Target: acyl carrier protein from Streptomyces; the sequence shown may be one domain of it: MDNTYERLVDILTDKFEIPAAHIDPQATLGELELDSLSAVELFVTLQDHYDVELDDSYASPDTSLETLASLVGTQLAAVRADRQ
Parent nanobody, with residues numbered sequentially along the chain: QVQLQESGGGLVQAGGSLRLSCAASGTIFSLDVMGWYRQAPGKEREFVATIGAGDVTVYADSVKGRFTISRDNAKNTVYLQMNSLKPEDTAVYYCAVFKDVGKEYNPDNEYWGQGTQVTVSS

Predicted starting complex, target first:
């Protein structure tokens, strides 16, 4: 699991107060009971942390945390490859 | 130290298909992100597709539904299947590998191939 997953876990436990016992790579956003406002806030937090725009259209309530972390990481690679 | 070699480019008529391959030498881990980018004459290099941990894929809007990225971790090879090609897909296609993508940007963690030309004639 990459550093993106660790960041995701920190946000979920700290900002959204999700119990650590409910968090594992296979847990889905729906299983963690994140509503649409919480999901938006999660993506805003990630975008602010990494200073990039993220496309959240790939995420759904069925998206696992490891898939979400990988979606974020693959989008970070895309942005970094544009080169300033 | 990663070296990348693309193959499979060429000339194809609109509506046709090509399959690009990119073999990576050196140390590649299943957690690394691999991808394809392209640069048309007079344009900036643009993102095409990436594949990351768990074989999660992300595509540029312009290629969704037509292009498919995949990889064979045992061979350190990433593929791009390009279907329904259009003249606007004409570009040099570059393979890339990105290590440690989850934290601070470090250009030493990016590796790029030399590129392979794809030309789509109408």
């Amino acid at each position: 699991m990459d550093n993106t997953y660790e960041r995701l876990v920190d946000i979920l436990t700290d900002k959204f107060e999700i119990p650590a016992a409910h968090i594992d790579p296979q847990a889905t956003l729906g299983e963690l009971e994140l509503d649409s406002l919480s999901a938006v806030e999660l993506f805003v937090t990630l975008q602010d942390h990494y200073d990039v725009e993220l496309d959240d259209s790939y995420a759904s309530p069925d998206t696992s945390l490891e898939t979400l972390a990988s979606l974020v990481g693959t989008q970070l690679a895309a942005v970094r490859a544009d080169r300033q | 130290q990663v070296q990348l070699q693309e193959s499979g480019g060429g000339l194809v008529q609109a509506g046709g298909s090509l399959r690009l391959s990119c073999a990576a030498s050196g140390t590649i881990f299943s957690l690394d992100v691999m991808g394809w980018y392209r640069q048309a004459p007079g344009k900036e290099r643009e993102f095409v597709a990436t594949i990351g941990a768990g074989d999660v894929t992300v595509y540029a809007d312009s290629v969704k539904g037509r292009f498919t990225i995949s990889r064979d971790n045992a061979k350190n090879t990433v593929y791009l299947q390009m279907n329904s090609l259009k003249p606007e897909d004409t570009a040099v296609y570059y393979c890339a590998v990105f290590k440690d993508v989850g934290k601070e940007y470090n250009p030493d963690n990016e590796y790029w191939g030399q590129g392979t030309q794809v030309t789509v004639s109408s």

The structures and the binding changes described here were all computed, the latter from how favorably a structure prediction model rated each variant's interface; nothing was measured.

The first variant carried p.Val58Leu/p.Glu110Gln. In the parent sequence, Val58 in CDR2 rested against the target's Thr74 and Gln75, while Glu110 in CDR3 only grazed the target's Arg80. The pair was predicted to be harmless, with binding about the same, so the parent sequence was kept. Leu58 now lay against the target's Tyr58 and Gln75, and the Gln110 side chain hydrogen-bonded to the backbone of the target's Arg80. Elsewhere, the backbone of the binder's Gly102 lost its hydrogen bond to the target's Tyr50. The gains and the loss may have roughly cancelled.

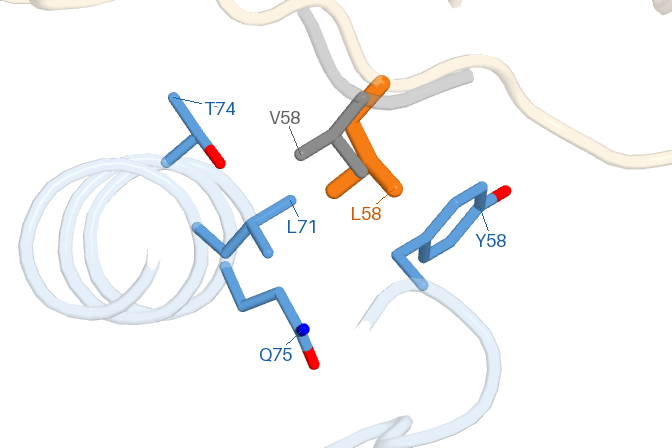
Close-up of p.Val58Leu, with the old side chain in gray, the new one in orange and the target's Tyr58, Leu71, Thr74 and Gln75 in blue. In every panel, a dashed line is a polar contact in that particular model; the discussion ignores those that don't recur across predictions.

The next variant, p.Tyr105Leu, changed a CDR3 residue whose aromatic ring sat against the target's Arg80. This mutation, too, was predicted to be neutral, and the parent sequence stayed in place. Leu105 made no lasting contact with the target, and the Gly102 backbone again lost its hydrogen bond to the target's Tyr50, although the binder's Leu31 gained a contact with the target's Tyr5. In this parent, the tyrosine's contact with Arg80 was probably not worth much.

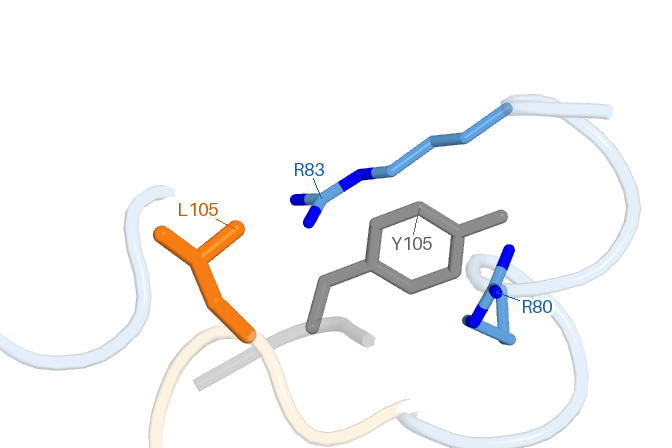
Close-up of p.Tyr105Leu beside the target's Arg80 and Arg83.

In CDR2, Val56 nestled against the target's Thr67, Ser70 and Leu71, and p.Val56His replaced it with a larger, more polar side chain. The variant was expected to hurt binding, and the parent sequence was retained. The model could not place the changed interface reliably, so no new contacts can be described. A likely reason is that histidine is less at home than valine beside a greasy residue such as the target's Leu71.

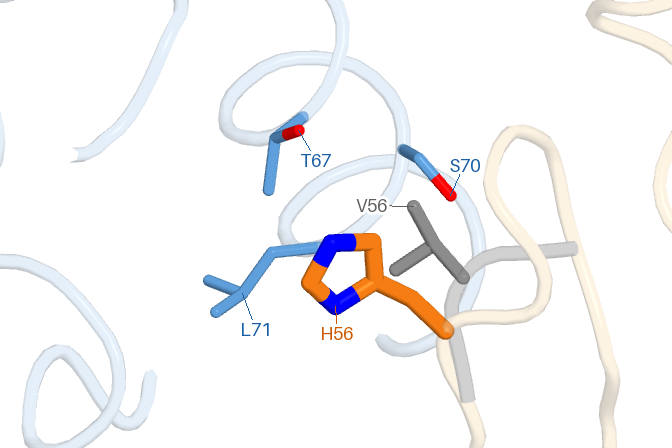
Close-up of p.Val56His near the target's Thr67, Ser70 and Leu71.

The mutation p.Asp100Ala removed a negative charge from CDR3. Asp100 had made only a glancing contact with the target's Arg80. The variant was a poorer predicted binder than the parent sequence, which was therefore kept. Its pose was again too uncertain for its contacts to be read. Losing an acidic group close to a positively charged arginine may have contributed.

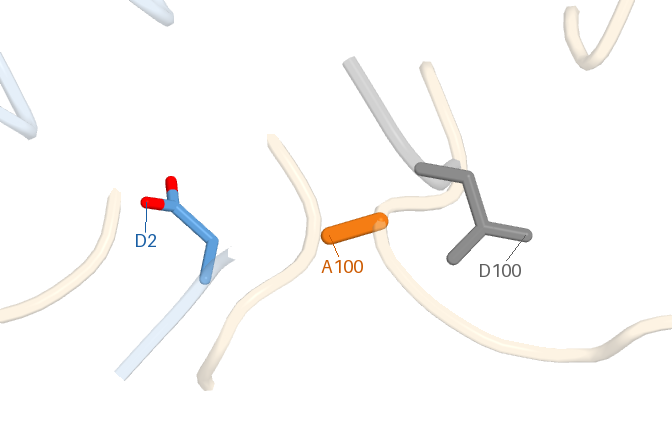
Close-up of p.Asp100Ala, laid onto the earlier design's pose, with the target's Asp2.

Leu31, in CDR1, leaned on the target's Met1 until p.Leu31Trp put a much larger aromatic side chain there. The change was predicted to make no real difference, and the parent sequence did not change. Trp31 found no steady partner on the target. The original contact with Met1 may therefore have added little, though the contacts alone do not settle the matter.

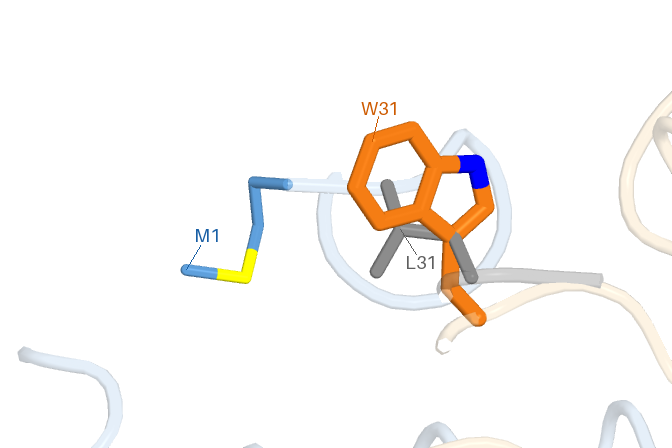
Close-up of p.Leu31Trp near the target's Met1.

Two loops changed together in p.Gly52Arg/p.Tyr105Phe. Gly52, in CDR2, lightly touched the target's Ser70 and Thr74, and Tyr105 still lay against the target's Arg80. The double variant was predicted to bind more weakly, leaving the parent sequence as it was. No trustworthy arrangement emerged for either new residue. Placing a long, charged arginine where glycine had no side chain may have caused crowding, but the pair was not separated, so the loss cannot be assigned to one mutation.

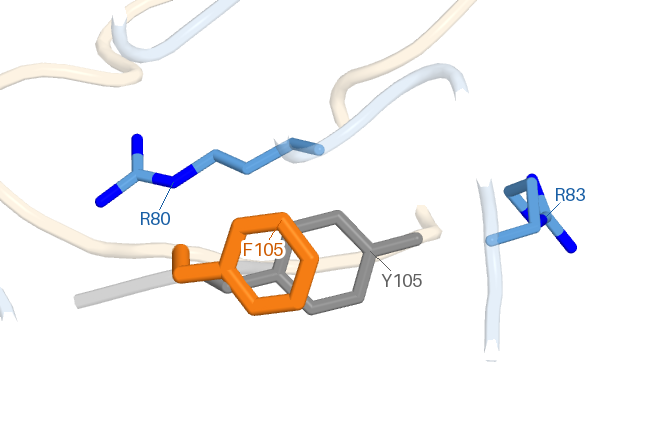
Close-up of p.Tyr105Phe, laid onto the earlier design's pose, with the target's Arg80 and Arg83.

Another CDR3 pair followed: p.Phe98Asp/p.Glu104Tyr. Phe98 covered the target's Ala77, whereas Glu104 only brushed the target's Arg80. Together the mutations were predicted to be harmful, and the parent sequence was carried forward unchanged. The model gave no dependable view of the new contacts. Aspartate puts a charge where an aromatic ring had met a small nonpolar residue, which may have been unfavorable, but the tyrosine could also have played a part.

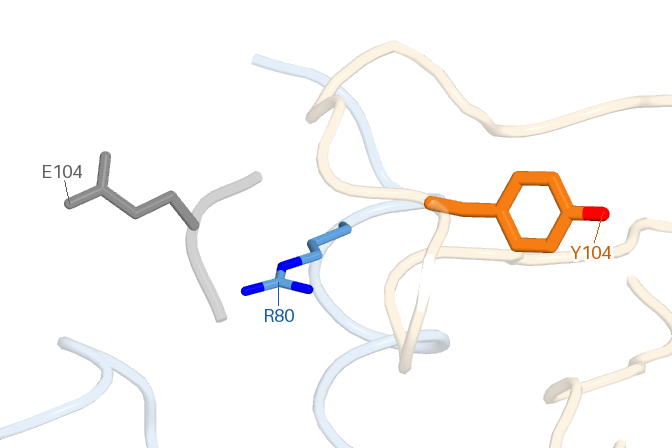
Close-up of p.Glu104Tyr, laid onto the earlier design's pose, with the target's Arg80.

The variant p.Val101Ile/p.Gly102Thr altered two neighbors in CDR3. Val101 had rested on the target's Gly73 and formed a backbone hydrogen bond to the target's Arg80; the Gly102 backbone had hydrogen-bonded to the target's Tyr50. This pair was predicted to stabilize the complex by a large margin, and it became the new parent sequence. Ile101 reached the target's Gly73, Leu76, Ala77 and Arg80, with a backbone hydrogen bond to the target's Thr4. Thr102 touched the target's Asp2, and its backbone bonded to Arg80. The binder's Leu31 also met the target's Tyr5 and Glu66, and the binder's Thr50 met the target's Thr74. In exchange, Val33 lost its contact with the target's Ala77, and Val58 its contact with Gln75. Isoleucine's extra bulk probably helped to cover the nonpolar surface, but the two mutations' shares remain unknown.

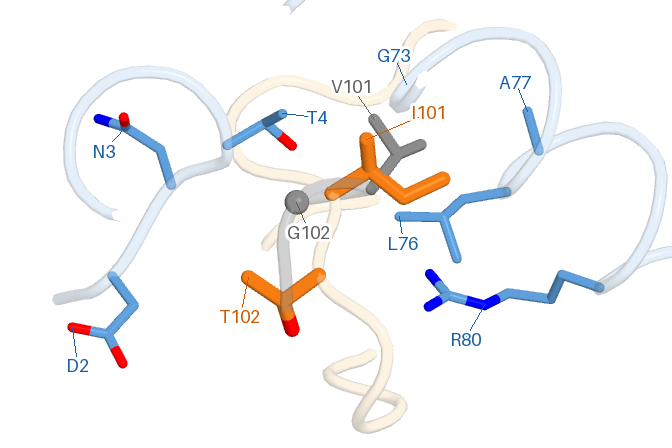
Close-up of p.Val101Ile/p.Gly102Thr with the target's Asp2, Asn3, Thr4, Gly73, Leu76, Ala77 and Arg80.

From that parent, p.Phe29Ser/p.Ser30Arg changed CDR1. Phe29 had no steady contact with the target, while Ser30 hydrogen-bonded to the target's Glu66. The variant was a better predicted binder, and it became the parent sequence in turn. Ser29 still made no lasting contact, but Arg30 formed a salt bridge with Glu66. The binder's Ile101 now paired backbone to backbone with the target's Thr4, and the binder's Glu104 settled against the target's Met1. The opposite charges of Arg30 and Glu66 offer a plausible reason for the gain, though the serine at position 29 was not tested alone.

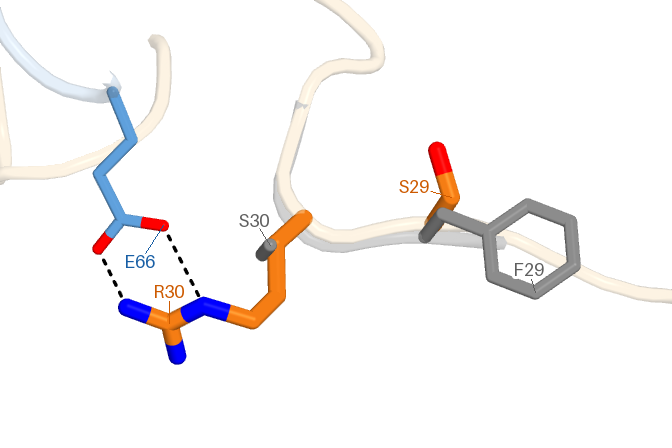
Close-up of p.Phe29Ser/p.Ser30Arg beside the target's Glu66.

Position 105 was revisited with p.Tyr105Pro. In the current parent, Tyr105 lay against both Arg80 and Arg83 of the target. The mutation was predicted to destabilize the complex severely, so the parent sequence stood. Pro105 kept only the contact with Arg80. Ile101 exchanged its backbone pairing with the target's Thr4 for contacts with Arg80, and the binder's Glu110 formed a salt bridge with that same arginine. The Thr102 backbone lost its hydrogen bond to Arg80, however, and the Lys103 side chain lost its bond to the backbone of the target's His49. Proline's smaller, non-aromatic side chain probably covered the arginines less well.

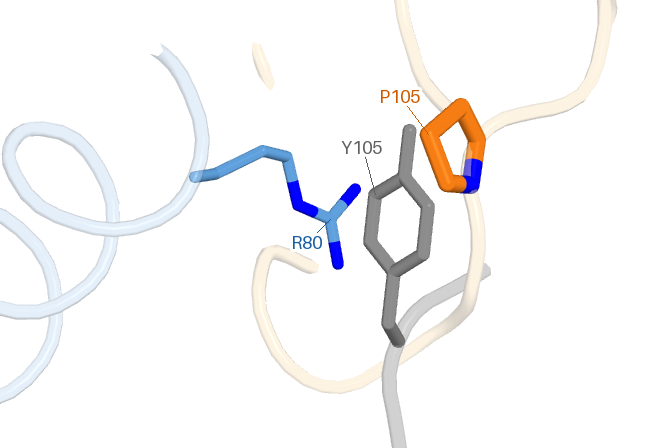
Close-up of p.Tyr105Pro, with the old binder laid onto the new pose, beside the target's Arg80.

The variant p.Arg30Tyr/p.Ile101Val altered both CDR1 and CDR3. Arg30 held its salt bridge with the target's Glu66; Ile101 paired with the backbone of the target's Thr4 and rested against Thr4, Gly73 and Leu76. The pair was expected to hurt binding badly, and the parent sequence remained. Its interface could not be modelled with confidence. Tyrosine cannot supply arginine's positive charge, and valine is smaller than isoleucine, so either change could have contributed.

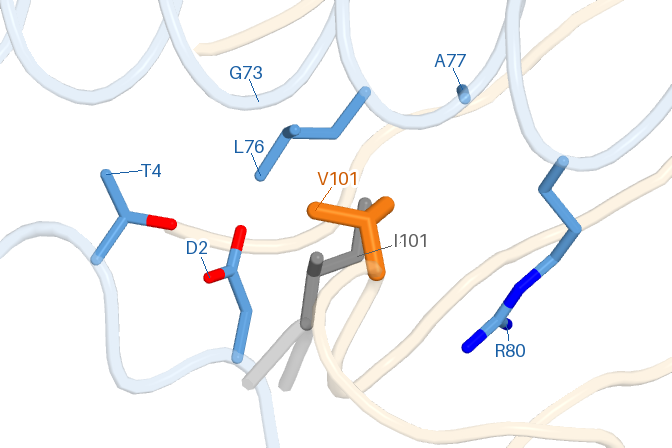
Close-up of p.Ile101Val with the target's Asp2, Thr4, Gly73, Leu76, Ala77 and Arg80.

Val33, in CDR1, sat against the target's Gly73 and Thr74 before p.Val33Ser made this position smaller and more polar. The variant was predicted to bind far more weakly, and the parent sequence was unchanged. Ser33 made only slight contact with Thr74, and the whole pose shifted. The binder's Leu31 and Ala53 moved onto the target's Ser70, with Leu31 adding a backbone hydrogen bond there. Leu31 left the target's Tyr5, while the side chains of Tyr37 and Thr50 lost their hydrogen bonds to the backbones of the target's Ala77 and Thr74. The loss of nonpolar bulk probably weakened the fit.

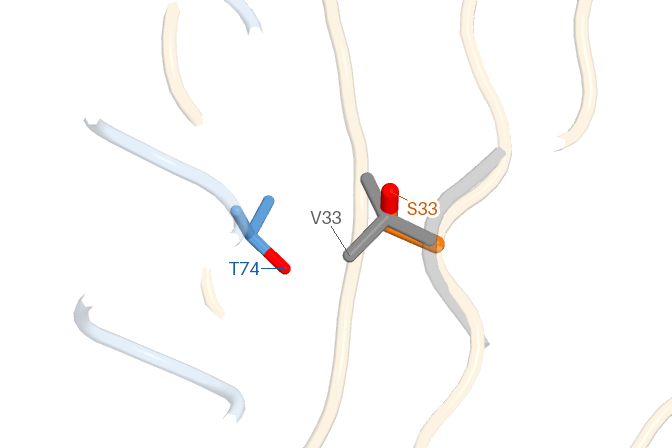
Close-up of p.Val33Ser, with the old binder laid onto the new pose, near the target's Thr74.

Next came p.Asp100Val/p.Tyr105Trp, both in CDR3. Asp100 now skimmed the target's Asn3, and Tyr105 covered the target's Arg80 and Arg83. This combination was a much poorer predicted binder, so the parent sequence was kept. Val100 lightly touched the target's Met1 and Asn3, and Trp105 retained Arg80 but not Arg83. Leu31 also lost the target's Glu66, and Glu104 lost Met1. Replacing the polar aspartate with a greasy valine may have been unhelpful, but the tryptophan's effect was not isolated.

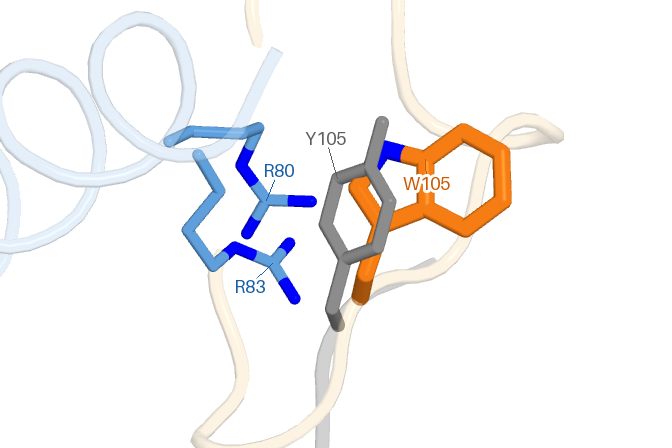
Close-up of p.Tyr105Trp beside the target's Arg80 and Arg83.

Both changes in p.Gly52Ala/p.Phe98Leu were modest in size. Gly52 made faint contact with the target's Ser70 and Thr74, and Phe98 lay on the target's Ala77. Even so, the variant was predicted to be strongly harmful, and the parent sequence was not replaced. Its contacts could not be resolved. Leucine is nonpolar but lacks phenylalanine's aromatic ring, which may have mattered; the extra methyl group at position 52 could equally have been involved.

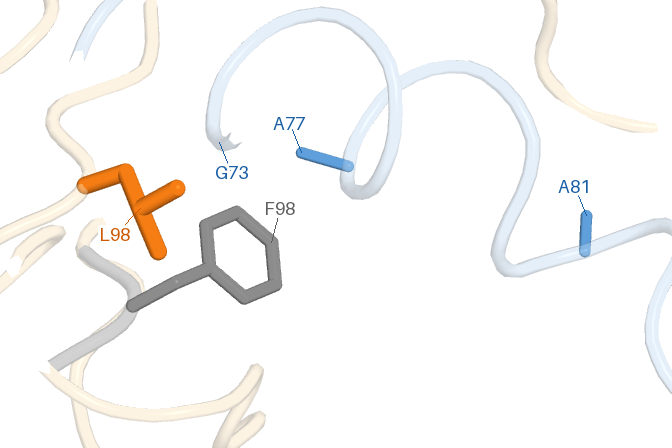
Close-up of p.Phe98Leu near the target's Gly73, Ala77 and Ala81.

The variant p.Ile51Met/p.Lys103Glu combined a CDR2 change with a charge reversal in CDR3. Ile51 had slight contact with the target's Thr74. Lys103 rested on the target's His49 and Tyr50; its side chain hydrogen-bonded to the backbone of His49, and its own backbone bonded to Arg80. The pair was predicted to bind more weakly, and the parent sequence held. Met51 still only skimmed Thr74. Glu103 kept the contacts with His49, Tyr50 and Arg80 and added a salt bridge with the target's Arg7. Val33 regained the target's Ala77, and Tyr105 hydrogen-bonded to the target's Gln84, while Leu31 lost Glu66 and Thr50 lost Thr74. These contacts do not clearly explain the decline.

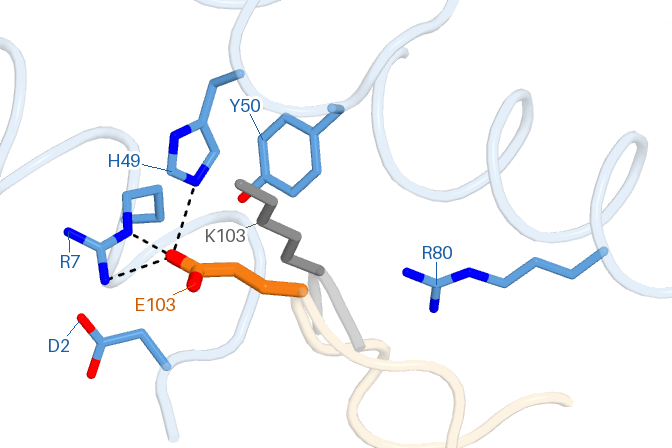
Close-up of p.Lys103Glu with the target's Asp2, Arg7, His49, Tyr50 and Arg80.

The mutation p.Val58Leu then returned, this time alone and in the newer parent, where Val58 touched the target's Thr74. It was predicted to be helpful, and the variant became the parent sequence. Leu58 lay against both Thr74 and Gln75 of the target, although the binder's Thr50 side chain lost its hydrogen bond to the Thr74 backbone. Leucine's greater nonpolar reach probably outweighed that loss.

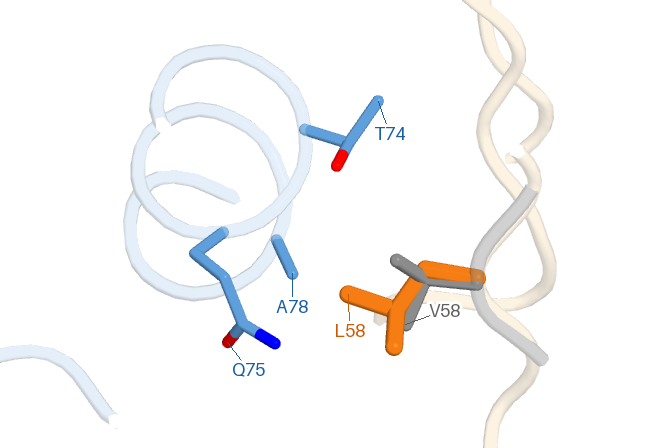
Close-up of p.Val58Leu with the target's Thr74, Gln75 and Ala78.

With this parent, p.Tyr105Asn replaced the aromatic residue over the target's Arg80 and Arg83 with a small polar one. The variant was predicted to bind much more weakly, and the parent sequence was retained. Asn105 only brushed Arg83. Phe98 and the Ile101 backbone gained contacts with Arg80, and Thr102 gained one with the target's Tyr50. However, Ile101 lost its backbone pairing with Thr4, and Thr102 lost both Met1 and its backbone bond to Arg80. Asparagine probably offered too little surface to replace the ring.

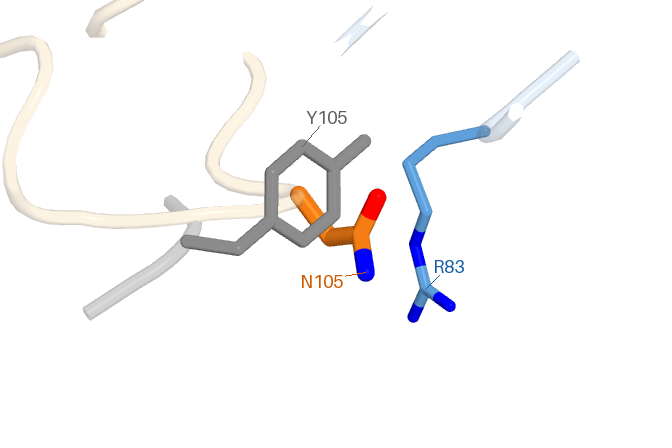
Close-up of p.Tyr105Asn, with the old binder laid onto the new pose, near the target's Arg83.

The best predicted binder overall was therefore the parent carrying p.Phe29Ser/p.Ser30Arg/p.Val58Leu/p.Val101Ile/p.Gly102Thr: QVQLQESGGGLVQAGGSLRLSCAASGTISRLDVMGWYRQAPGKEREFVATIGAGDVTLYADSVKGRFTISRDNAKNTVYLQMNSLKPEDTAVYYCAVFKDITKEYNPDNEYWGQGTQVTVSS

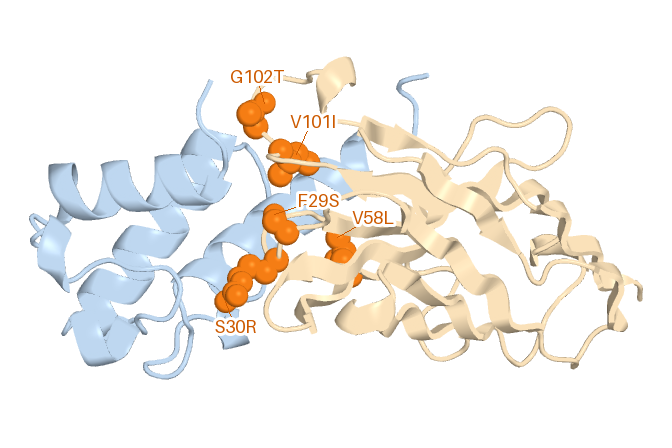
The whole final complex, with the target in pale blue, the binder in pale orange and the side chains that differ from the start as orange spheres.

For this target, the predictions favored a nonpolar core flanked by well-placed charge. Position 101 appeared to want isoleucine, with threonine beside it at 102, although those two were introduced together. Leucine suited position 58 in the improved parent, and valine was preferred to serine at 33 and to histidine at 56. Arginine at 30 was favored opposite the target's Glu66, with the caveat that it arrived alongside a second change.

Position 105 depended on context: leucine was tolerated in the starting design, but once the CDR3 contacts had improved, proline and asparagine were each strongly disfavored, making tyrosine the safer choice over the target's Arg80 and Arg83. Aspartate was preferred to alanine at 100. Keeping phenylalanine at 98 and glycine at 52 also looked prudent, although their replacements were tested only in pairs, as was the charge reversal at Lys103. Position 31 seemed more forgiving, since tryptophan was neutral there in the starting design. Above all, the predictions advised against putting polar groups into the nonpolar contacts or shrinking the side chains that cover them, and they showed that a new salt bridge did not guarantee a better binder.